# Designing a minibinder against a dehydrogenase NAD-binding domain

A phenylalanine sits in a loop just past the end of a target helix, offering a binder a broad aromatic ring to pack against. The target is the D-isomer specific 2-hydroxyacid dehydrogenase NAD-binding domain-containing protein of Secundilactobacillus paracollinoides, and the binder is a helical miniprotein of 81 residues. All structures here are predicted, and every outcome is computed from them rather than measured.

Target sequence: MGHDLIGATVGIVGYGHIGQAVAKILSSFGVTVLIYNRTHYETAYGEYVDWDTLFKTADFVTLHLAAVPETTKIINAETLALMKPTASLINLARGAIVDEEALE

Starting binder: MLSIYEESEETAERRFGISDERFDRAVEIIVETIPRDVLEELLEDLERFLRRNRRPNSLAELMKPLVRAAIEEARERRRRR

Computed backbone of the complex, before any changes:
């Protein structure tokens, strides 16, 4: 429990300037970084994967999606059900991209 | 009561396996590679998240002190002339 970050897999959902900064920071700590973004920018800091793979694999998921109609409540019960029981969700996005009722 | 808080801070550092040397090295890399305005925006997001969510072992609880330290180091470098 207490030292799970080393060797962990972190999923970054949304890869704009904030998501890219997070990836750079995490590259200092020997974690595996998985990235989901519609646009694939050149990056040395992680691997692009599809939505299902990211949520099924990650130990930590950090959210950096833009708050637009297309992303409203896109993190729903179906998405959360993909996650490992021990995984953590860190919602750093602005706006209502997580369906709070699905969290419980 | 205070010893419980001090133990929690030590335990959080041990939970993530981050030595002081690795922390300091990470701060240096962050200052050198990430624009300060991006770091300030990220810090604001982390602070907002942690006010709403007080979960232990949060990645946000690791990143916040790193980002804060990087912003302070960037300010210090500017002041050194």
């Amino acid at each position: 429990m207490g030292h799970d970050l080393i060797g962990a897999t972190v999923g970054i959902v949304g890869y704009g300037h904030i998501g890219q900064a997070v990836a750079k920071i995490l590259s200092s700590f020997g974690v595996t970084v998985l990235i989901y973004n519609r646009t694939h920018y050149e990056t040395a800091y992680g691997e692009y994967v599809d939505w299902d793979t990211l949520f099924k694999t990650a130990d930590f998921v950090t959210l950096h999606l833009a708050a637009v109609p297309e992303t409203t409540k896109i993190i729903n019960a179906e998405t959360l059900a993909l996650m490992k029981p021990t995984a953590s969700l860190i919602n750093l996005a602005r706006g209502a991209i997580v369906d709070e009722e699905a969290l419980e | 009561m205070l010893s419980i808080y001090e133990e929690s801070e030590e335990t959080a550092e041990r939970r993530f396996g981050i030595s002081d040397e690795r922390f300091d090295r990470a701060v240096e890399i962050i200052v050198e590679t990430i624009p300060r305005d991006v770091l300030e925006e990220l810090l604001e997001d982390l602070e907002r998240f942690l006010r709403r969510n007080r979960r232990p072992n949060s990645l946000a609880e690791l990143m916040k002190p790193l980002v804060r330290a990087a912003i302070e180091e960037a300010r210090e470098r500017r002041r050194r002339r």

That phenylalanine is target F29, and binder I18, R22, A26 and L66 gather around it. The binder also covers the target helix running from H17 to S28, nearby strands bearing F60 and I90, and a loop containing L92. Each candidate is made from the best design so far and compared with it. Substitutions are always in the binder.

## Candidate 1: E44->L/F49->L/L59->Y

Binder E44 forms a salt bridge with target R94, while F49 packs on target I90, N91 and L92. Binder L59 rests among target L5, L26, F60 and I90.

Predicted affinity is lower. L44 has no steady contact and L49 no longer reaches I90, although Y59 keeps the leucine's partners. The lost bridge, the smaller side chain or a hydroxyl in greasy surroundings could each be responsible.

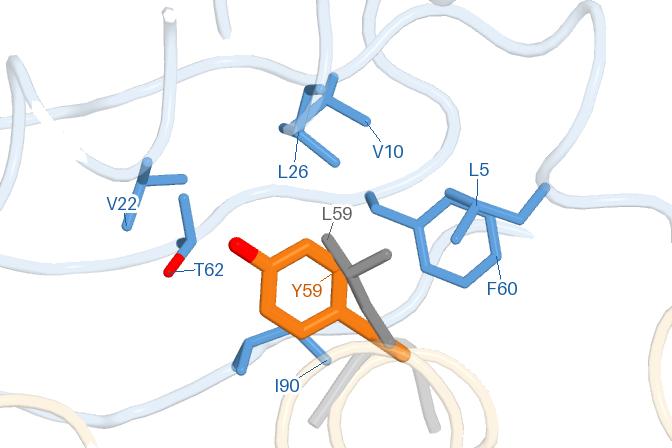
L59->Y among target L5, L26, F60 and I90, with the old side chain gray, the new one orange and target residues blue. These views use one predicted model apiece and draw its polar contacts as dashes; the description keeps to bonds found in a majority of the models.

## Candidate 2: R48->L

Binder R48 lies close to target R94, placing two positive charges together.

The substitution is predicted to diminish binding. L48 makes no steady target contact, and binder I18 gains packing on target I6. Removing a repulsion would ordinarily help, so the contacts do not explain this result.

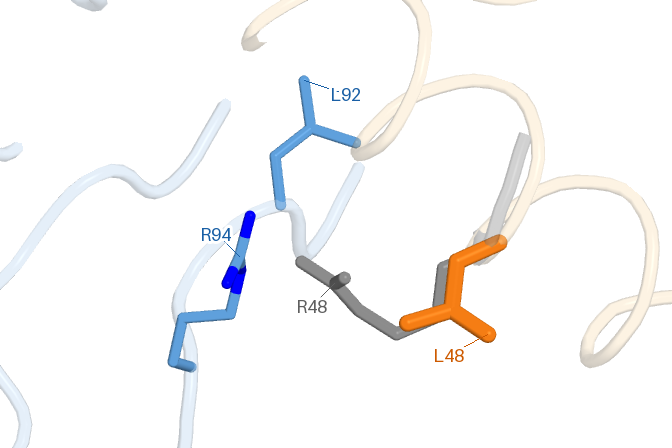
R48->L near target L92 and R94.

## Candidate 3: R22->A/L46->Y/L59->Q

Binder R22 hydrogen-bonds to the backbone of target S28 and packs on F29. Binder L46 leans on target L92, and L59 occupies the hydrophobic patch around target F60.

Computed binding goes down sharply, and the binder can no longer be placed with confidence. Burying a polar glutamine among nonpolar side chains is a plausible cause, but three separate parts of the interface change at once.

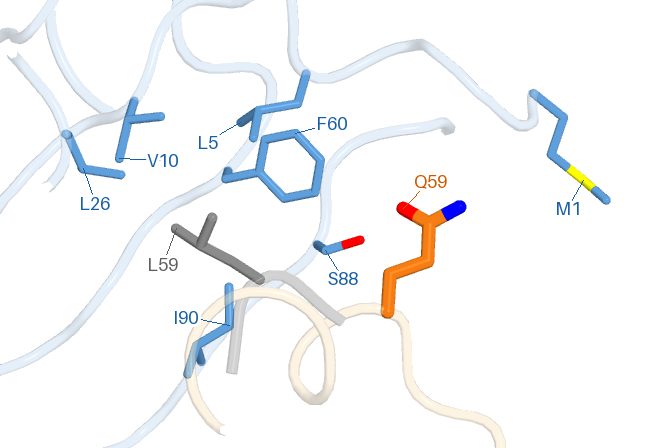
L59->Q laid onto the earlier pose, with target L5, L26, F60 and I90.

## Candidate 4: I30->R

Binder I30, in the third helix, packs against I25 of the target helix.

Predicted affinity falls steeply, and no reliable pose emerges. This single substitution suggests that the spot needs a nonpolar side chain. Arginine is long and charged, and target I25 offers nothing to compensate for burying it.

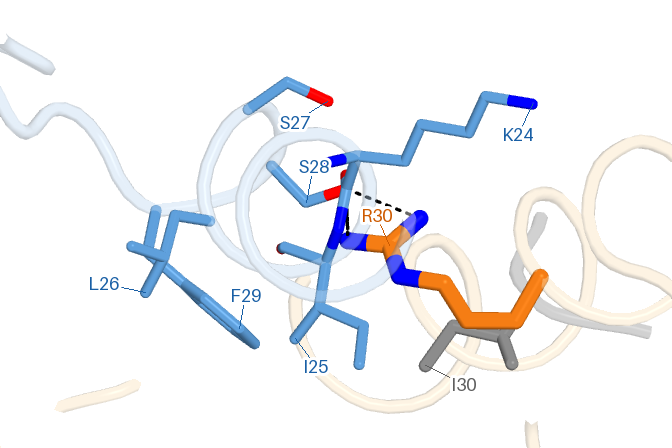
I30->R beside target K24, I25, S28 and F29.

## Candidate 5: D45->E

Binder D45 packs on target L92 and forms a salt bridge with target R94.

The predicted effect is negative. E45 only grazes target I18, H64 and L92, and neither it nor binder E44 now pairs with R94. The charge is the same, so the extra methylene probably puts the carboxylate where it fits less well.

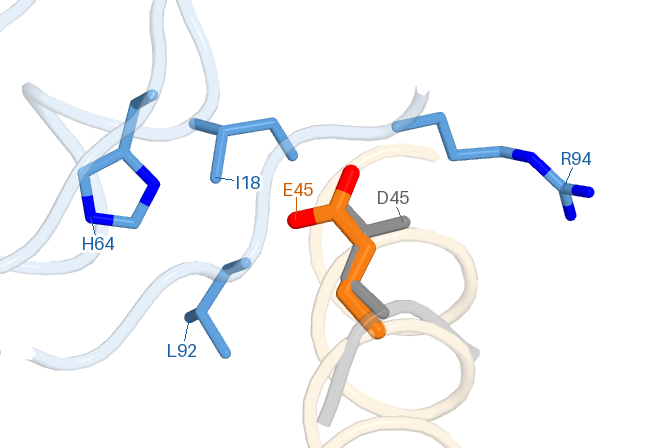
D45->E with target I18, H64, L92 and R94.

## Candidate 6: L66->V

Binder L66 reaches from the fifth helix to the ring of target F29.

Predicted affinity is essentially unchanged, and the starting design remains the best design so far. V66 still packs on F29, so a shorter aliphatic side chain appears sufficient.

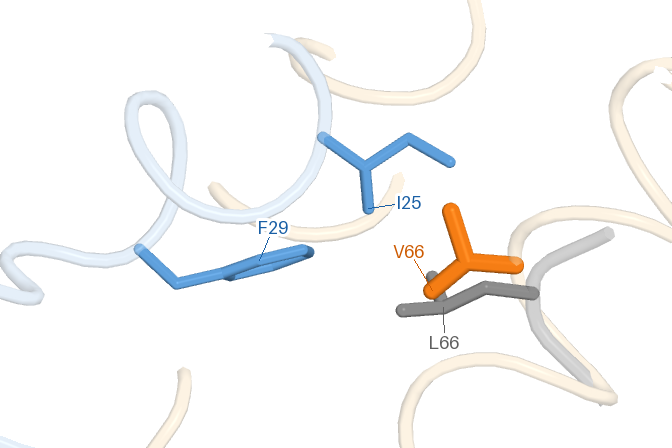
L66->V next to target I25 and F29.

## Candidate 7: A26->M/D45->E/R52->P

Binder A26 packs on target F29, D45 engages target L92 and R94, and R52 just brushes target N91.

Computed binding goes down. M26 and E45 keep their packing partners, but P52 has no steady contact and binder R22 comes off F29. Both salt bridges to R94 disappear, as with D45->E alone, which may be enough to explain the decline. Proline could also disturb the fourth helix.

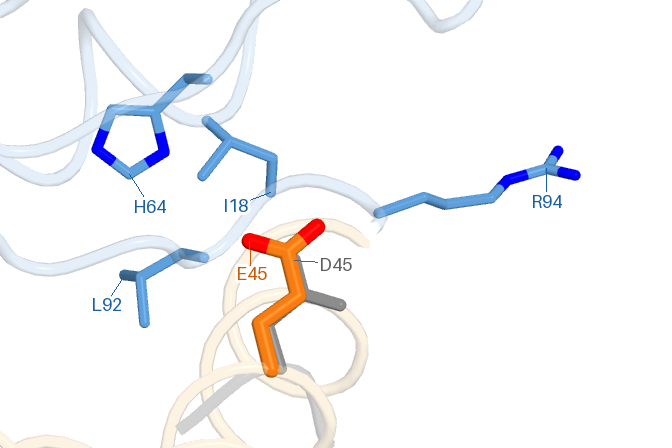
D45->E, one of this candidate's substitutions, near target L92 and R94.

## Candidate 8: V38->L/E41->M/F49->W

Along the binder's fourth helix, V38 touches target H17, E41 touches target I18, and F49 lies over target I90, N91 and L92.

Together these are predicted to diminish binding. L38 adds contact with target I18, while M41 leaves that residue for R94, packing on it and making a backbone hydrogen bond. W49 keeps the same partners, and binder N57 picks up target F60 and S88. These contacts do not account for the decline, and they show that touching more residues need not mean fitting better.

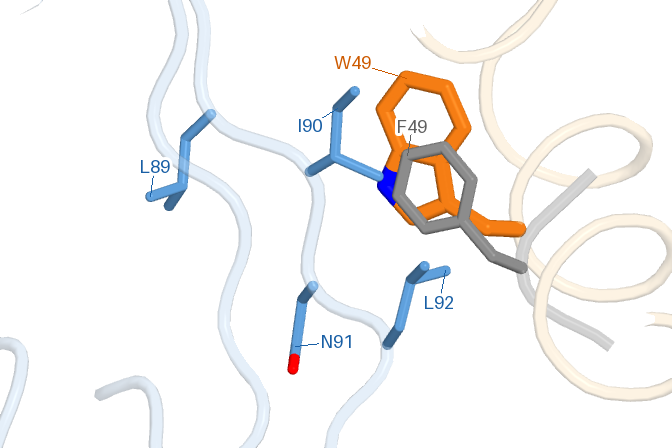
F49->W over target I90, N91 and L92.

## Candidate 9: R22->D

Binder R22 makes its hydrogen bond to the backbone of target S28 while lying against F29.

Predicted affinity holds about level, and the substitution is not kept. D22 loses the hydrogen bond and makes only a glancing contact with F29. The arginine's interactions evidently contribute less than their appearance suggests.

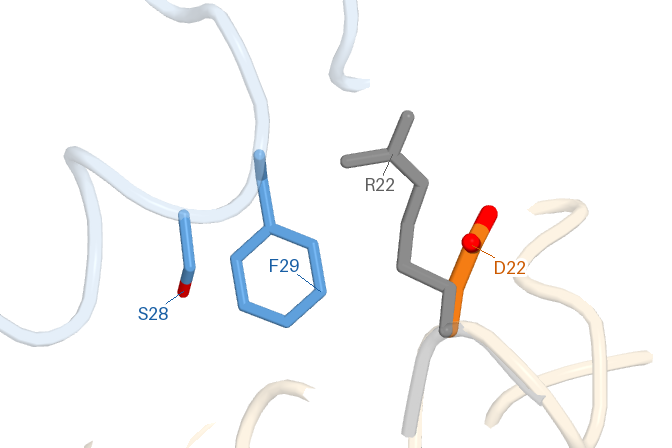
R22->D beside target S28 and F29.

## Candidate 10: R22->W

The same arginine, next to target S28 and F29, now becomes a large aromatic residue.

The predicted effect is strongly negative. W22 packs on F29, but the pose shifts. Binder T33 loses its backbone hydrogen bond to target K24, and binder I34 comes off target K24 and I25. New contacts, including a salt bridge from binder E41 to target R94, do not compensate. Since aspartate is tolerated here, the likely problem is rigid bulk displacing the binder.

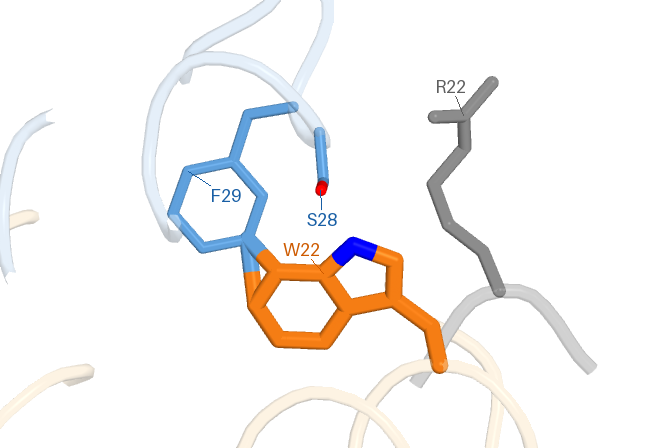
R22->W beside target S28 and F29.

## Candidate 11: V67->L

Binder V67, in the fifth helix, makes only faint contact with target I25.

Predicted affinity falls. L67 engages I25 no better, while binder L59 loses target L26 and binder M63 loses target V22. The larger residue may nudge its own helix out of close packing.

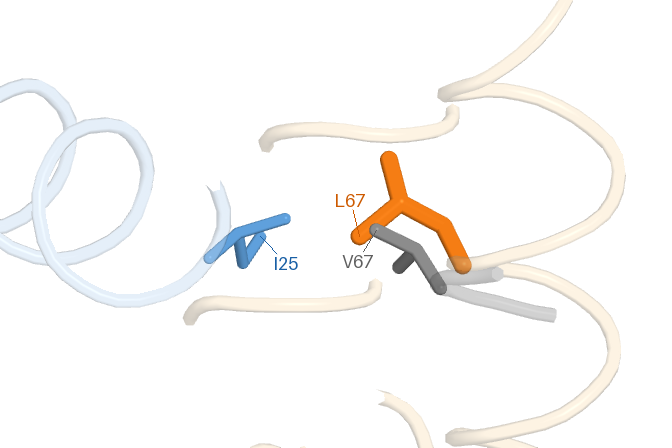
V67->L near target I25.

## Candidate 12: I34->L/D45->R/R48->Y

Binder I34 sits in a loop against target A21, K24 and I25. Binder D45 packs on target L92 and pairs with R94, which also lies close to binder R48.

Computed binding goes down. L34 loses I25, binder T33 loses its bond to K24, and Y48 finds no steady partner. R45 packs on L92 and hydrogen-bonds to its backbone, but brings positive charge near R94, and both salt bridges are gone. Looser loop packing and poorer charge pairing are both possible causes.

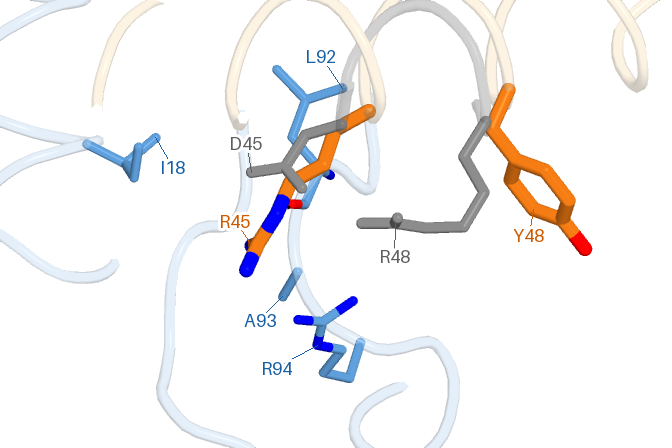
D45->R and R48->Y near target L92, A93 and R94.

## Candidate 13: L66->W

Binder L66, which packs on target F29, is this time enlarged.

Predicted affinity is lower. W66 touches target S28 as well as F29, while binder F49 loses target N91. With valine and leucine performing alike, the indole is probably more than this space comfortably holds.

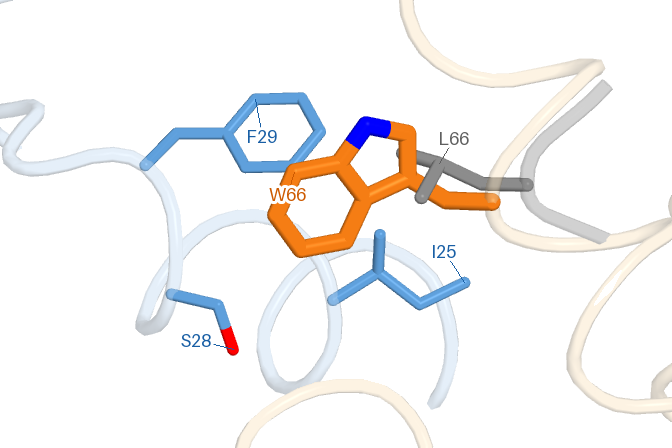
L66->W with target I25, S28 and F29.

## Candidate 14: I30->M/L42->Q/R48->L

Binder I30 packs on target I25, L42 covers target I18 and V22, and R48 neighbors target R94.

The predicted effect is negative. M30 retains I25, but Q42 moves to target L92 and L48 has no steady contact. Binder T33 and I34 lose target K24, and I34 also loses I25. Binder A26 and I29 gain packing on that helix, while binder R25 approaches the like-charged K24. A polar residue at 42 may unseat the helix contacts, although R48->L is unfavorable even alone.

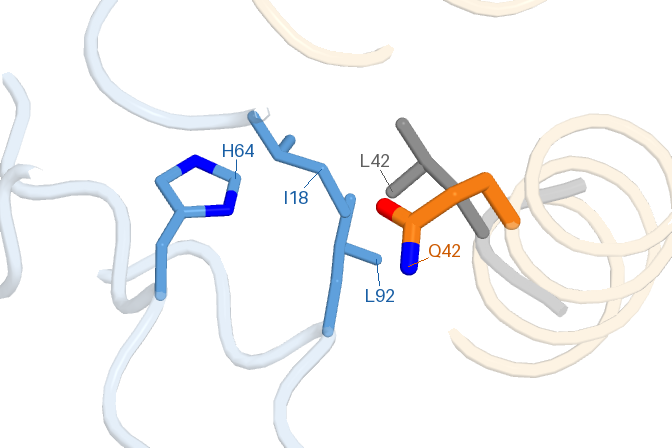
L42->Q with target I18, H64 and L92, the old binder laid onto the new pose.

## Candidate 15: I29->R

Binder I29, in the third helix, lightly brushes target S28.

Predicted affinity rises, and this becomes the best design so far. R29 hydrogen-bonds to target S27 and S28. These serines give isoleucine little to pack on, whereas arginine can reach them with several hydrogen-bond donors, which likely explains the gain. Compare position 30, where the same residue faces a hydrophobic partner.

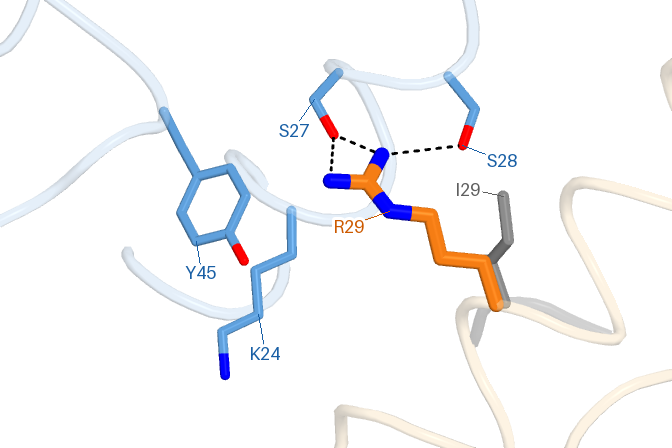
I29->R with target K24, S27, S28 and Y45.

## Candidate 16: F16->L/D45->R/M63->L

In the design carrying R29, binder F16 grazes target D4 and I6, and M63 packs on target V22. Binder D45 packs on target L92 but here shows no salt bridge to R94.

These substitutions are predicted to boost binding, and all three carry forward. L16 only skims I6, R45 adds a hydrogen bond to the L92 backbone, and L63 covers target I25 as well as V22. Binder N57 bonds to target S88, S58 packs on target F60, and L59 trades target L5 for T62.

Better seating of the fifth helix is a plausible reason, but no substitution can be credited individually. D45->R also appears in candidate 12, so its value may depend on context: here it has no salt bridge to sacrifice.

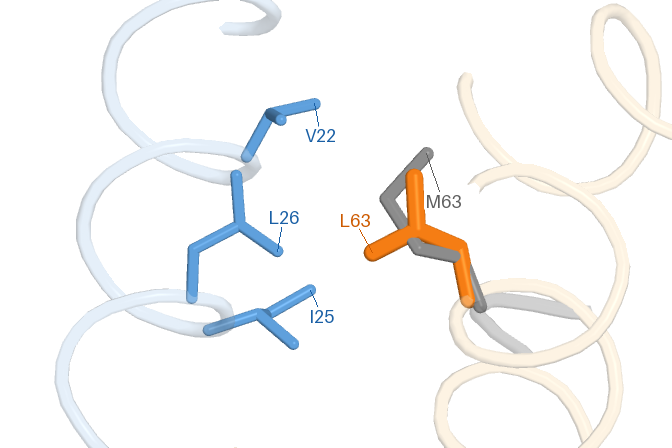
M63->L against target V22, I25 and L26.

## Candidate 17: A26->R/P35->D/I71->V

Binder A26 packs on target F29, while P35 and I71 have no steady target contacts.

Computed binding stays about the same, so these substitutions are not kept. R26 packs on F29 and hydrogen-bonds to target S28, including its backbone, and D35 and V71 still make no steady contact. Meanwhile binder I18 loses F29, and R22 loses both F29 and S28. One arginine seems simply to take over from another.

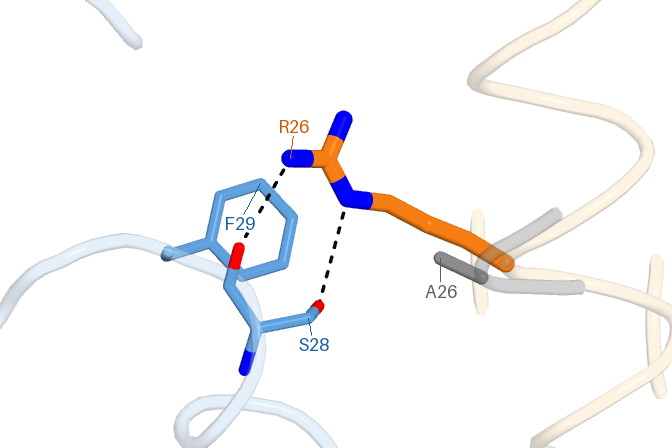
A26->R beside target S28 and F29.

## What this target wants from a binder

The best design overall is candidate 16, carrying F16->L/I29->R/D45->R/M63->L. Its predicted affinity is far higher than that of the starting design, and its interface is modelled with confidence.

Final binder: MLSIYEESEETAERRLGISDERFDRAVERIVETIPRDVLEELLERLERFLRRNRRPNSLAELLKPLVRAAIEEARERRRRR

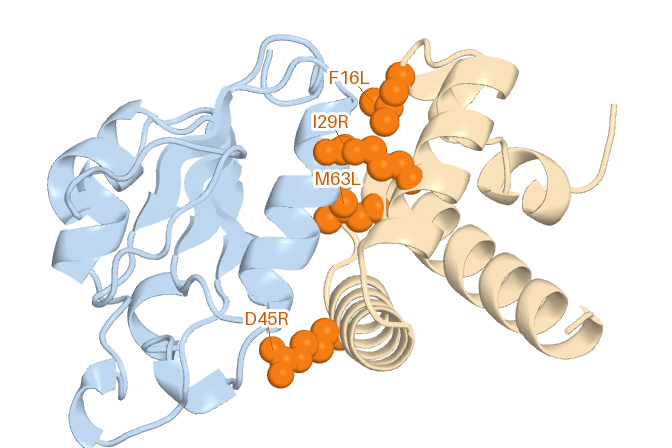
The final complex, with the target pale blue, the binder pale orange and the side chains that differ from the start as orange spheres.

The predictions favor a hydrophobic center with hydrogen bonds at its edges. Binder I30, I34, L42 and L63 place aliphatic side chains on the face formed by target I18, A21, V22 and I25. Binder L59 packs on target L26, F60, T62 and I90, while L46 and F49 cover target L92. Most of these positions are changed only in combination, so their individual requirements remain uncertain. Around target F29, binder I18, A26, L62 and L66 supply modestly sized nonpolar groups, and valine serves equally well at 66.

At the edges, the clearest predicted gain comes from arginine at binder position 29, which bonds to target S27, S28 and, in the final model, the K24 backbone. Binder T33 also bonds to K24, a contact missing from several poorer candidates. Binder R45 and N57 reach the target L92 backbone and S88, though neither is tested alone.

The predictions argue against arginine at binder position 30, tryptophan at 22 or 66, glutamate at 45, and leucine at 48 or 67. They favor new contacts that leave the existing packing on the target helix in place.